User: Which surface of the target does this nanobody cover? The target is a leotiomyceta protein annotated "Tat pathway signal sequence", possibly just one domain of it.

Target: MVSNDTRFTGHPGPEWEQSIRELMEGTLIRISEDELKRSGSDSIPLKDGGYAAGLGVAHSLHCVKNIKQFLYHEHFYPDVDPMGEKFDYLRSHADHCLDFLRQGSMCHLDYSLYTVYWGERRKDIPTHHVPKVQKCVNWDKLHRWMVERAANTDMLVGP

Starting nanobody: QVQLQESGGGLVQPGGSLRLSCAASGSISGAIVVGWYRQAPGKQREQVATINNGGRAYYADSVKGRFTISRDNAKNTVYLQMNSLKPEDTAVYYCNALGEGWFGILEDSWGQGTQVTVSS

A model of the two together, with the target as the first chain:
């Protein structure tokens, strides 16, 4: 059973707002010229040196945020007419975010099996075993690295 | 990141007309939907009219047939023509622009508002 993280679940309130804000730090980062060369690509320079970049996980996390906001659109967009163009765009954007995450799940396949049994409390409904331990990145360490390099759109040179 | 500035509000008698303007400072090329919202004292802000980048407009039922939203791409400006004004239209009118920024982040920009008062 996937563990519920109350910082990111339930009706959005001040704790969710703070938690998501902290999670989104470092989604735009500064990289060095050497790092850019190793990427094999171009990017926009930053005013105080270096170049703009972002890890792919930043896009995925923004998608998670966007989907949550649309699920609770009565909370986040209470003044938007559900029959209007702004609401249609918000819905389409959330739908795009779902598809982006679907593609990621199929690209980074979790091969692990979970199996089921007839539980004591709900004998007529299959219950799954506790998920096996998975190897994950040290998110806190990676995120500190991202935050240390954080940039903002005001630093972009041009157009 | 778009800075929006409303103008054209004022005092008008019932049945009269006003034209609101919303000018963007900086680029609105990323703005997907631009619109007008209003908030009367003690009430929740409500959507009045929106227009997308293709020119499609949507109106609240309370203003259909009386209000017209339009966009002048050359001037980077959105207008709200308000005809047959009623005392119920009295509110602060806000311009809003919704666009996509970096990594698909939704950017929801608001102006400071302009007062419209319909009173005899």
């Amino acid at each position: 059973m996937v563990s519920n993280d109350t910082r990111f679940t339930g009706h959005p309130g001040p704790e969710w707002e703070q938690s998501i804000r902290e999670l989104m730090e470092g989604t735009l980062i500064r990289i060095s010229e050497d790092e850019l060369k190793r990427s094999g690509s171009d990017s926009i320079p930053l005013k105080d040196g270096g170049y703009a970049a972002g890890l792919g996980v930043a896009h995925s996390l923004h998608c998670v945020k966007n989907i949550k906001q649309f699920l609770y659109h009565e909370h986040f967009y209470p003044d938007v007419d559900p029959m209007g163009e702004k609401f249609d765009y918000l819905r389409s954007h959330a739908d795009h975010c779902l598809d982006f995450l679907r593609q990621g799940s199929m690209c980074h396949l979790d091969y692990s099996l979970y199996t089921v049994y007839w539980g004591e409390r709900r004998k007529d409904i299959p219950t799954h075993h506790v998920p096996k331990v998975q190897k994950c990145v040290n998110w806190d360490k990676l995120h500190r690295w991202m935050v240390e390099r954080a940039a903002n759109t005001d630093m972009l040179v041009g157009p | 990141q778009v800075q929006l500035q409303e103008s054209g509000g004022g005092l008008v008698q019932p049945g009269g007309s006003l034209r609101l303007s919303c000018a963007a400072s900086g680029s609105i090329s990323g703005a997907i939907v631009v619109g007008w919202y209003r908030q009367a004292p003690g009430k929740q802000r409500e959507q009045v009219a929106t227009i997308n980048n293709g020119g499609r407009a949507y109106y609240a039922d309370s203003v259909k047939g009386r209000f017209t939203i339009s966009r002048d791409n050359a001037k980077n400006t959105v207008y709200l023509q308000m005809n047959s004004l009623k005392p119920e239209d009295t509110a602060v009118y806000y311009c809003n622009a919704l666009g996509e920024g970096w990594f698909g982040i939704l950017e929801d920009s608001w102006g400071q508002g302009t007062q419209v008062t319909v009173s005899s």

Model: It covers helical surface around the target's His62, Glu85, Lys86, Tyr89 and His93, plus a loop carrying Asp79 and Asp81. The binder's framework meets that loop, CDR2 faces Glu85, and CDR1 and CDR3 lie against the helices. Numbering runs sequentially along each chain, with no antibody scheme. All structures and binding changes here are computed rather than measured.

User: Any binding penalty from the first step, I32V/I105A?

Model: None; the prediction is a bonus. Val32 in CDR1 still touches the target's Tyr89, and Ala105 in CDR3 still touches its His62. The binder's Phe103 gains contact with Ala53 and a backbone hydrogen bond to His62, so less bulk may help CDR3 settle. Both changes carry forward as the running best.

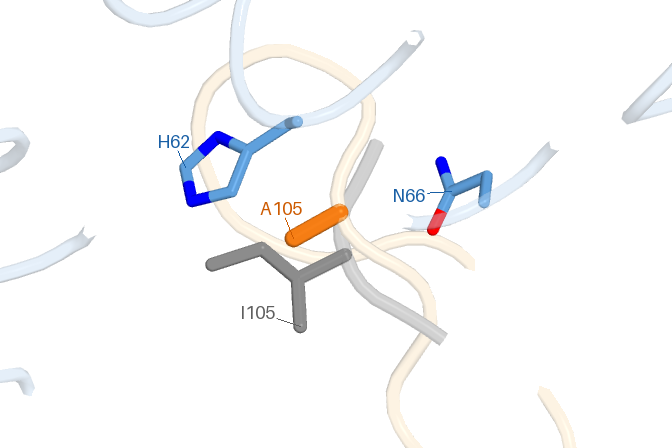
I105A beside the target's His62 and Asn66, with the old side chain gray, the new one orange and target residues blue. Dashes in these pictures mark polar contacts in a single prediction; the discussion ignores those that don't recur across predictions.

User: What's the likely effect of A105H/L106W?

Model: A large predicted loss in binding. His105 only grazes the target's His62. Trp106 hydrogen-bonds to the target's His93 but gives up leucine's contacts with Asn66 and Tyr89. Adjacent rings may crowd the loop.

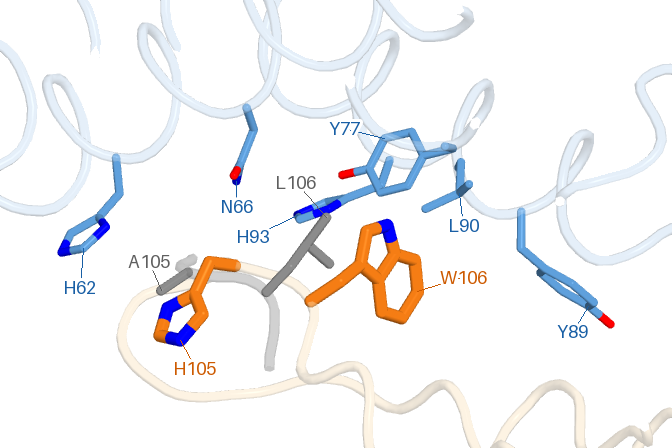
L106W and A105H with the target's His62, Asn66, Tyr89 and His93.

User: How is the thermodynamic favourability of binding affected by G104R/L106R?

Model: It is predicted to fall sharply. Arg104 keeps glycine's backbone bonds to the target's Asn66 and His93, while Arg106 hydrogen-bonds to Gln69, Tyr77 and His93. Partly burying these positive charges may cost more than the new bonds repay.

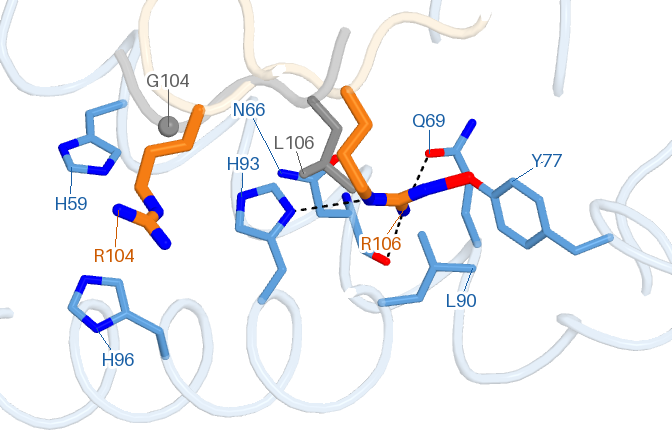
L106R and G104R near the target's His59, Gln69, Tyr77 and His93.

User: Any penalty from Y58F/D108R?

Model: Yes, a large predicted penalty, and the nanobody cannot be placed reliably. Phe58 lacks the hydroxyl that bonded to the target's Asp81. Arg108 reverses the charge that paired with its Lys86, plausibly turning attraction into repulsion.

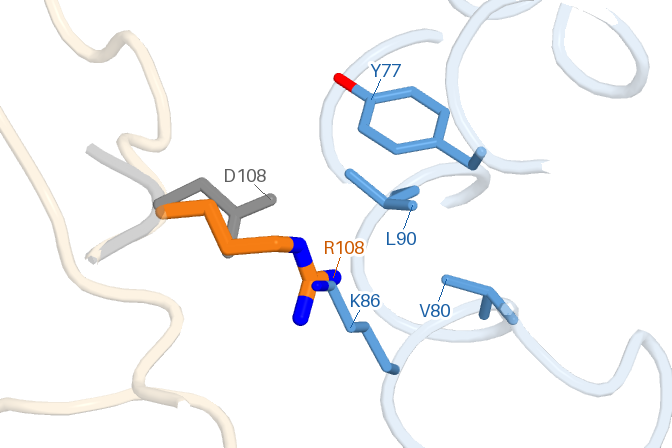
D108R, laid onto the earlier design's pose, near the target's Tyr77, Val80, Lys86 and Leu90.

User: What's the likely effect of V32W/R56K?

Model: No real change in predicted binding. Lys56 preserves arginine's salt bridge to the target's Glu85, suggesting either positive side chain serves. Trp32 finds no steady partner, while the binder's Val33 picks up the target's Tyr89. Neither change is kept.

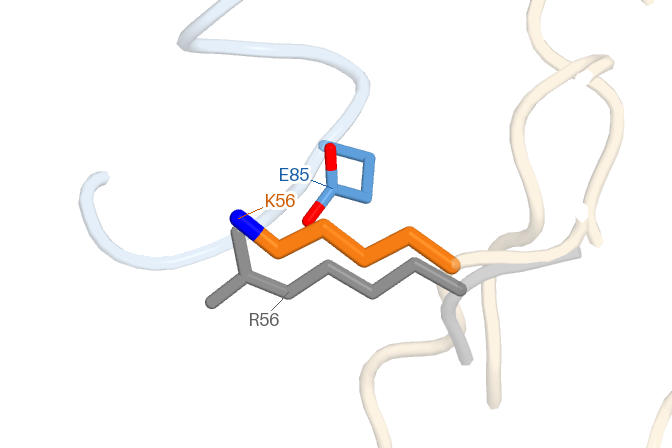
R56K beside the target's Glu85.

User: How does Y58I/L106Y affect the favourability of binding?

Model: It goes down in the prediction. Ile58 touches the target's Glu85 but loses tyrosine's hydrogen bond to Asp81 and its cover over Met83 and Gly84. Tyr106 trades the target's Tyr89 for Leu90. Either change could be responsible.

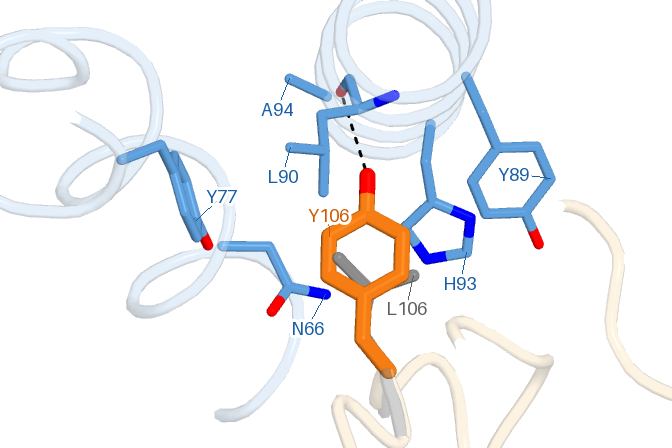
L106Y among the target's Asn66, Tyr89, Leu90 and His93.

User: Does G104D/L106Y carry a penalty?

Model: Yes, a predicted penalty. Asp104 adds hydrogen bonds to the target's His59 and His96, and Tyr106 bonds to its Leu90 backbone. However, the binder's Phe103 loses its backbone bond to His62, so the additions may disturb the loop's fit.

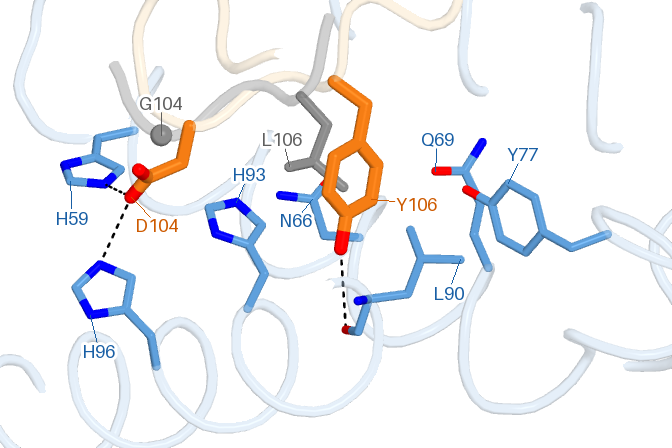
L106Y and G104D near the target's His59, Leu90, His93 and His96.

User: What should I expect from L98I/D108L?

Model: A large predicted loss, with no dependable binding position. The binder's Leu98 lay against the target's Lys86, Tyr89 and Leu90, where isoleucine's earlier branch may fit poorly. Leu108 also cannot replace aspartate's salt bridge to Lys86.

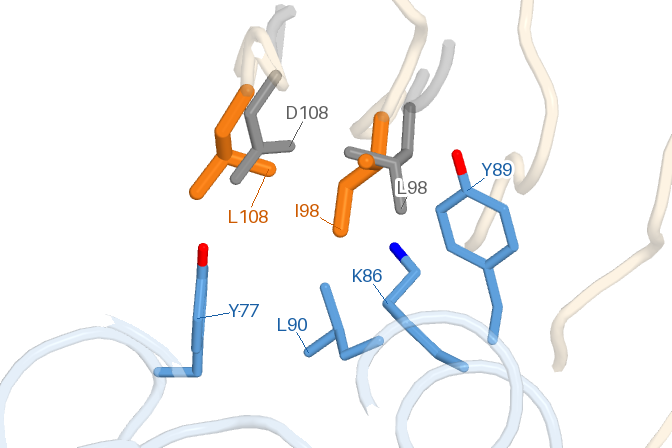
L98I and D108L with the target's Tyr77, Lys86, Tyr89 and Leu90.

User: What happens to favourability with L98Q/F103L?

Model: It drops steeply in the prediction, and the docking becomes uncertain. Gln98 puts a polar amide where leucine met a largely nonpolar patch. Leu103 replaces a ring that lay along the target's Ala53, Gly54, Ala58 and His59. Their effects cannot be separated.

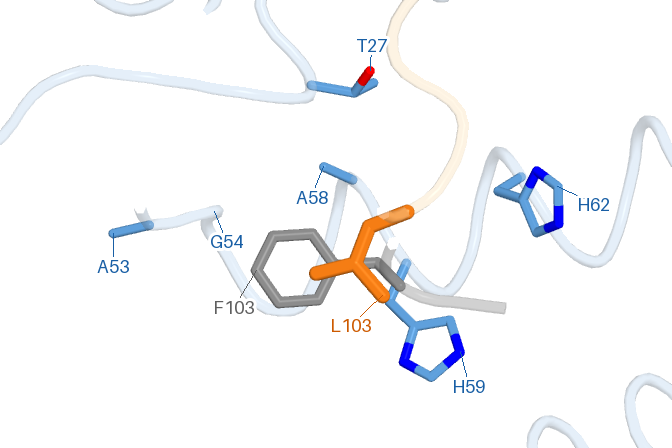
F103L near the target's Ala53, Gly54, Ala58 and His59.

User: Any binding penalty from L98T/L106W?

Model: Yes, a heavy one is predicted. The shorter Thr98 no longer reaches the target's Leu90. Trp106 does, and hydrogen-bonds to Tyr77, but the binder's Phe103 loses its backbone bond to His62. A broader footprint need not mean a better fit.

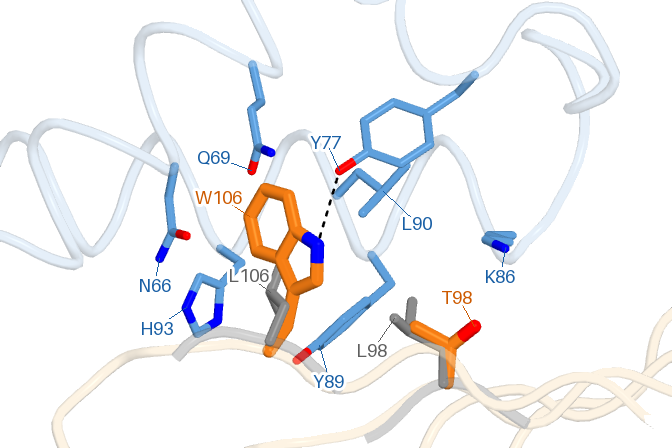
L106W and L98T with the target's Tyr77, Lys86, Tyr89 and Leu90.

User: What's the likely effect of Y58W/L98M?

Model: Predicted binding stays about the same. Met98 retains the target's Lys86, Tyr89 and Leu90, suggesting a flexible nonpolar chain can stand in for leucine. Trp58 still covers Asp81 and Gly84, without the hydrogen bond, while the binder's Tyr37 gains one to Lys86. The running best stands.

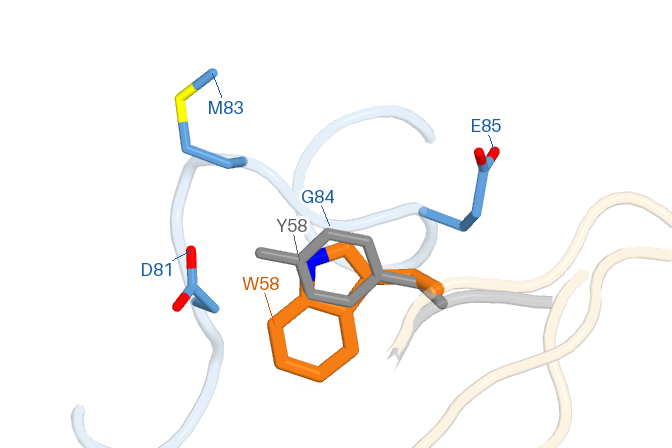
Y58W beside the target's Asp81, Met83, Gly84 and Glu85.

User: How is favourability affected by N96Y/A105G?

Model: The predicted drop is large, and no trustworthy pose emerges. The binder's Asn96 hydrogen-bonded to the target's Lys86, where a tyrosine may be too bulky. Gly105 removes the methyl that touched the target's His62 and may loosen the loop.

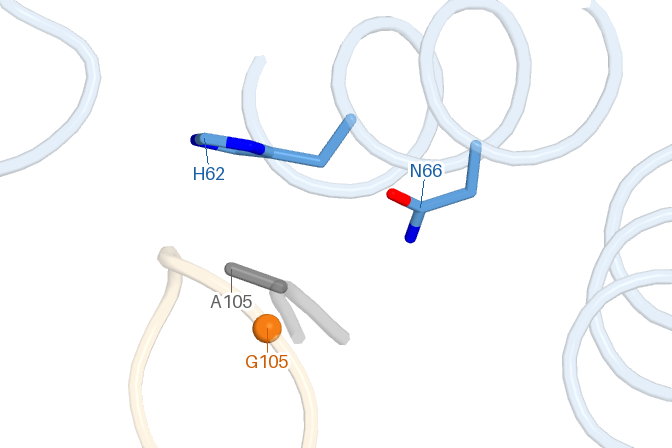
A105G near the target's His62 and Asn66.

User: Is there a penalty for L98Y/G104W?

Model: Yes, a large one is predicted. Tyr98 loses the target's Tyr89. Trp104 forfeits glycine's backbone bonds to Asn66 and His93 and lies against Ala58 and His59, apparently displacing the binder's Phe103.

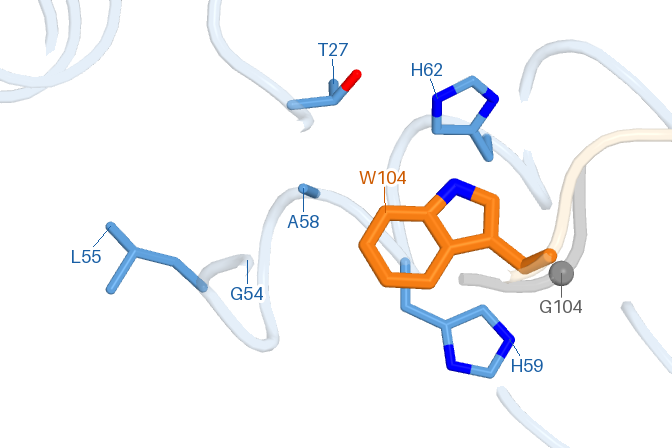
G104W against the target's Ala58, His59 and His62.

User: What's the likely effect of V32A/F103A?

Model: A predicted gain in binding. Ala32 still touches the target's Tyr89. Ala103 gives up Ala53 and Gly54 but keeps Ala58, His59 and the backbone bond to His62, so the ring seems dispensable. The binder's Val33 gains contact with Tyr89, while its Glu100 and Leu106 lose their hold there. These contacts don't clearly explain the gain. Both changes join the running best.

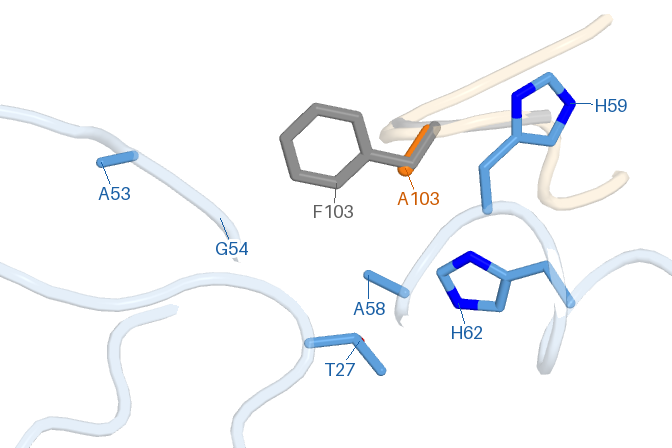
F103A near the target's Ala53, Gly54, Ala58, His59 and His62.

User: How does favourability respond to Y58R/A105L?

Model: It is predicted to go down. Arg58 bonds to the target's Met83 backbone but loses the ring's contacts with Asp81 and Gly84, and the binder's Gln47 loses its bond to the Asp81 backbone. Leu105 reaches the target's Lys65, apparently without compensating.

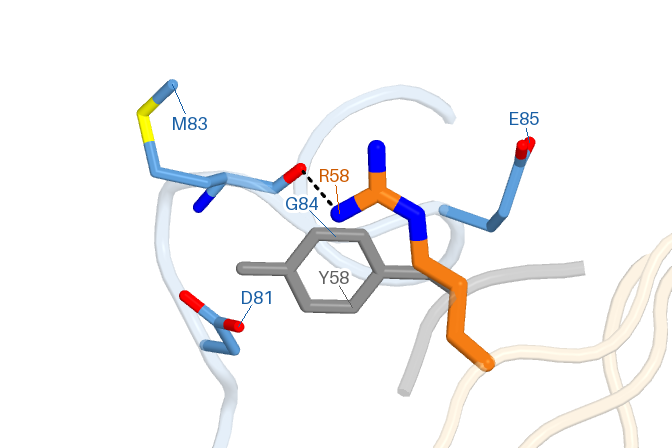
Y58R beside the target's Asp81, Met83, Gly84 and Glu85.

User: Any penalty from L98N/E100K?

Model: Yes, a large predicted penalty. The short, polar Asn98 loses the target's Leu90. Lys100 makes a backbone bond to Tyr89, which glutamate only brushed, but brings positive charge to a face already carrying Lys86. Either could hurt.

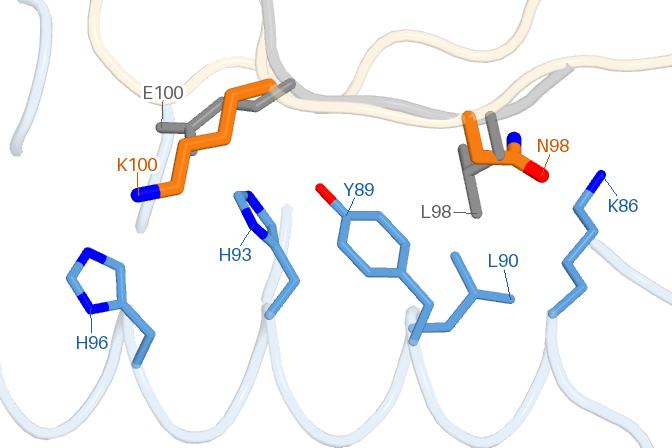
L98N and E100K with the target's Lys86, Tyr89, Leu90 and His93.

User: What's the likely effect of A105S/L106Y?

Model: A predicted loss. Ser105 stays against the target's His62, and Tyr106 adds contact with Tyr89 and Leu90. Yet the binder's Trp102 loses its backbone bond to His62, hinting that the loop shifts.

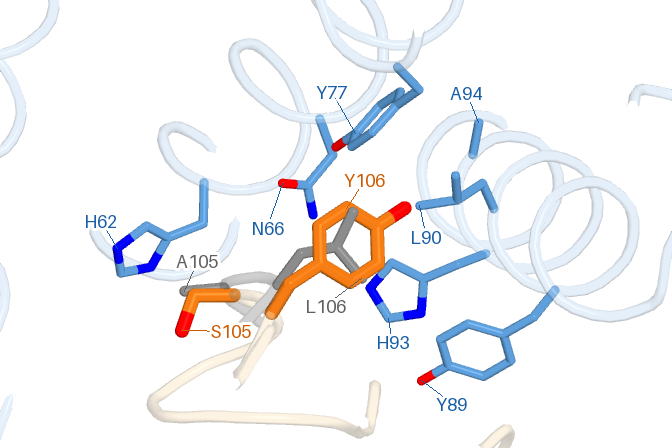
L106Y and A105S with the target's His62, Asn66, Tyr89 and Leu90.

User: How is favourability affected by N96W/L106N?

Model: It falls sharply in the prediction, leaving the nanobody's placement unresolved. Trp96 puts a large ring in place of the amide that bonded to the target's Lys86. Asn106 replaces leucine's nonpolar contact with the target's Asn66 and His93 with a polar group.

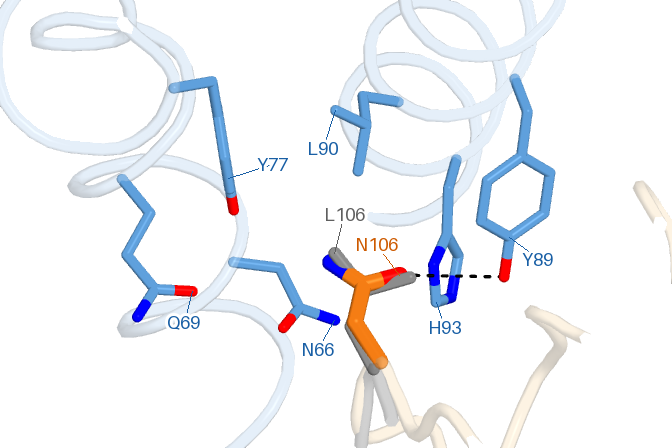
L106N near the target's Asn66, Tyr89, Leu90 and His93.

User: Which design comes out best overall?

Model: The one carrying I32A/F103A/I105A. Its predicted binding is far better than the start's, though the modelled interface is only moderately confident.

Final nanobody: QVQLQESGGGLVQPGGSLRLSCAASGSISGAAVVGWYRQAPGKQREQVATINNGGRAYYADSVKGRFTISRDNAKNTVYLQMNSLKPEDTAVYYCNALGEGWAGALEDSWGQGTQVTVSS

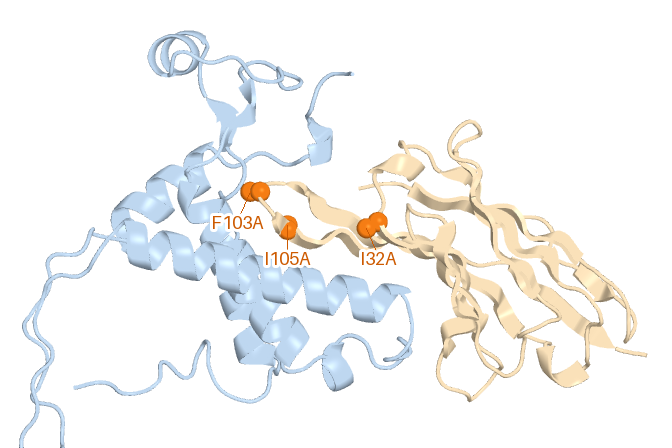
The whole final complex, target pale blue and binder pale orange, with side chains that differ from the start as orange spheres.

User: So what does this target want from a binder?

Model: The predictions favor small side chains at binder positions 32, 103 and 105, with Gly104 retained. This may let the CDR3 backbone bond closely to the target's His62, Asn66 and His93, while the binder's Trp102 covers Leu28 and Ala53. Changes always came in pairs, so individual roles are inferred.

They favor leucine or methionine at binder position 98, against the target's Lys86, Tyr89 and Leu90, and leucine at 106, against Asn66 and His93. The target's charges suit complementary partners: the binder's Asn96 and Asp108 for Lys86, arginine or lysine at 56 for Glu85, and Arg45 for Asp79. The target's Asp81 loop suits the binder's Gln47 and tyrosine or tryptophan at 58.

The predictions argue against rings at binder position 96, polar residues at 98, replacing Gly104, Leu106 or Asp108, and adding bulk at 105. Extra contacts in CDR3 repeatedly accompany weaker predicted binding, so a compact loop that keeps its backbone bonds is the better prospect.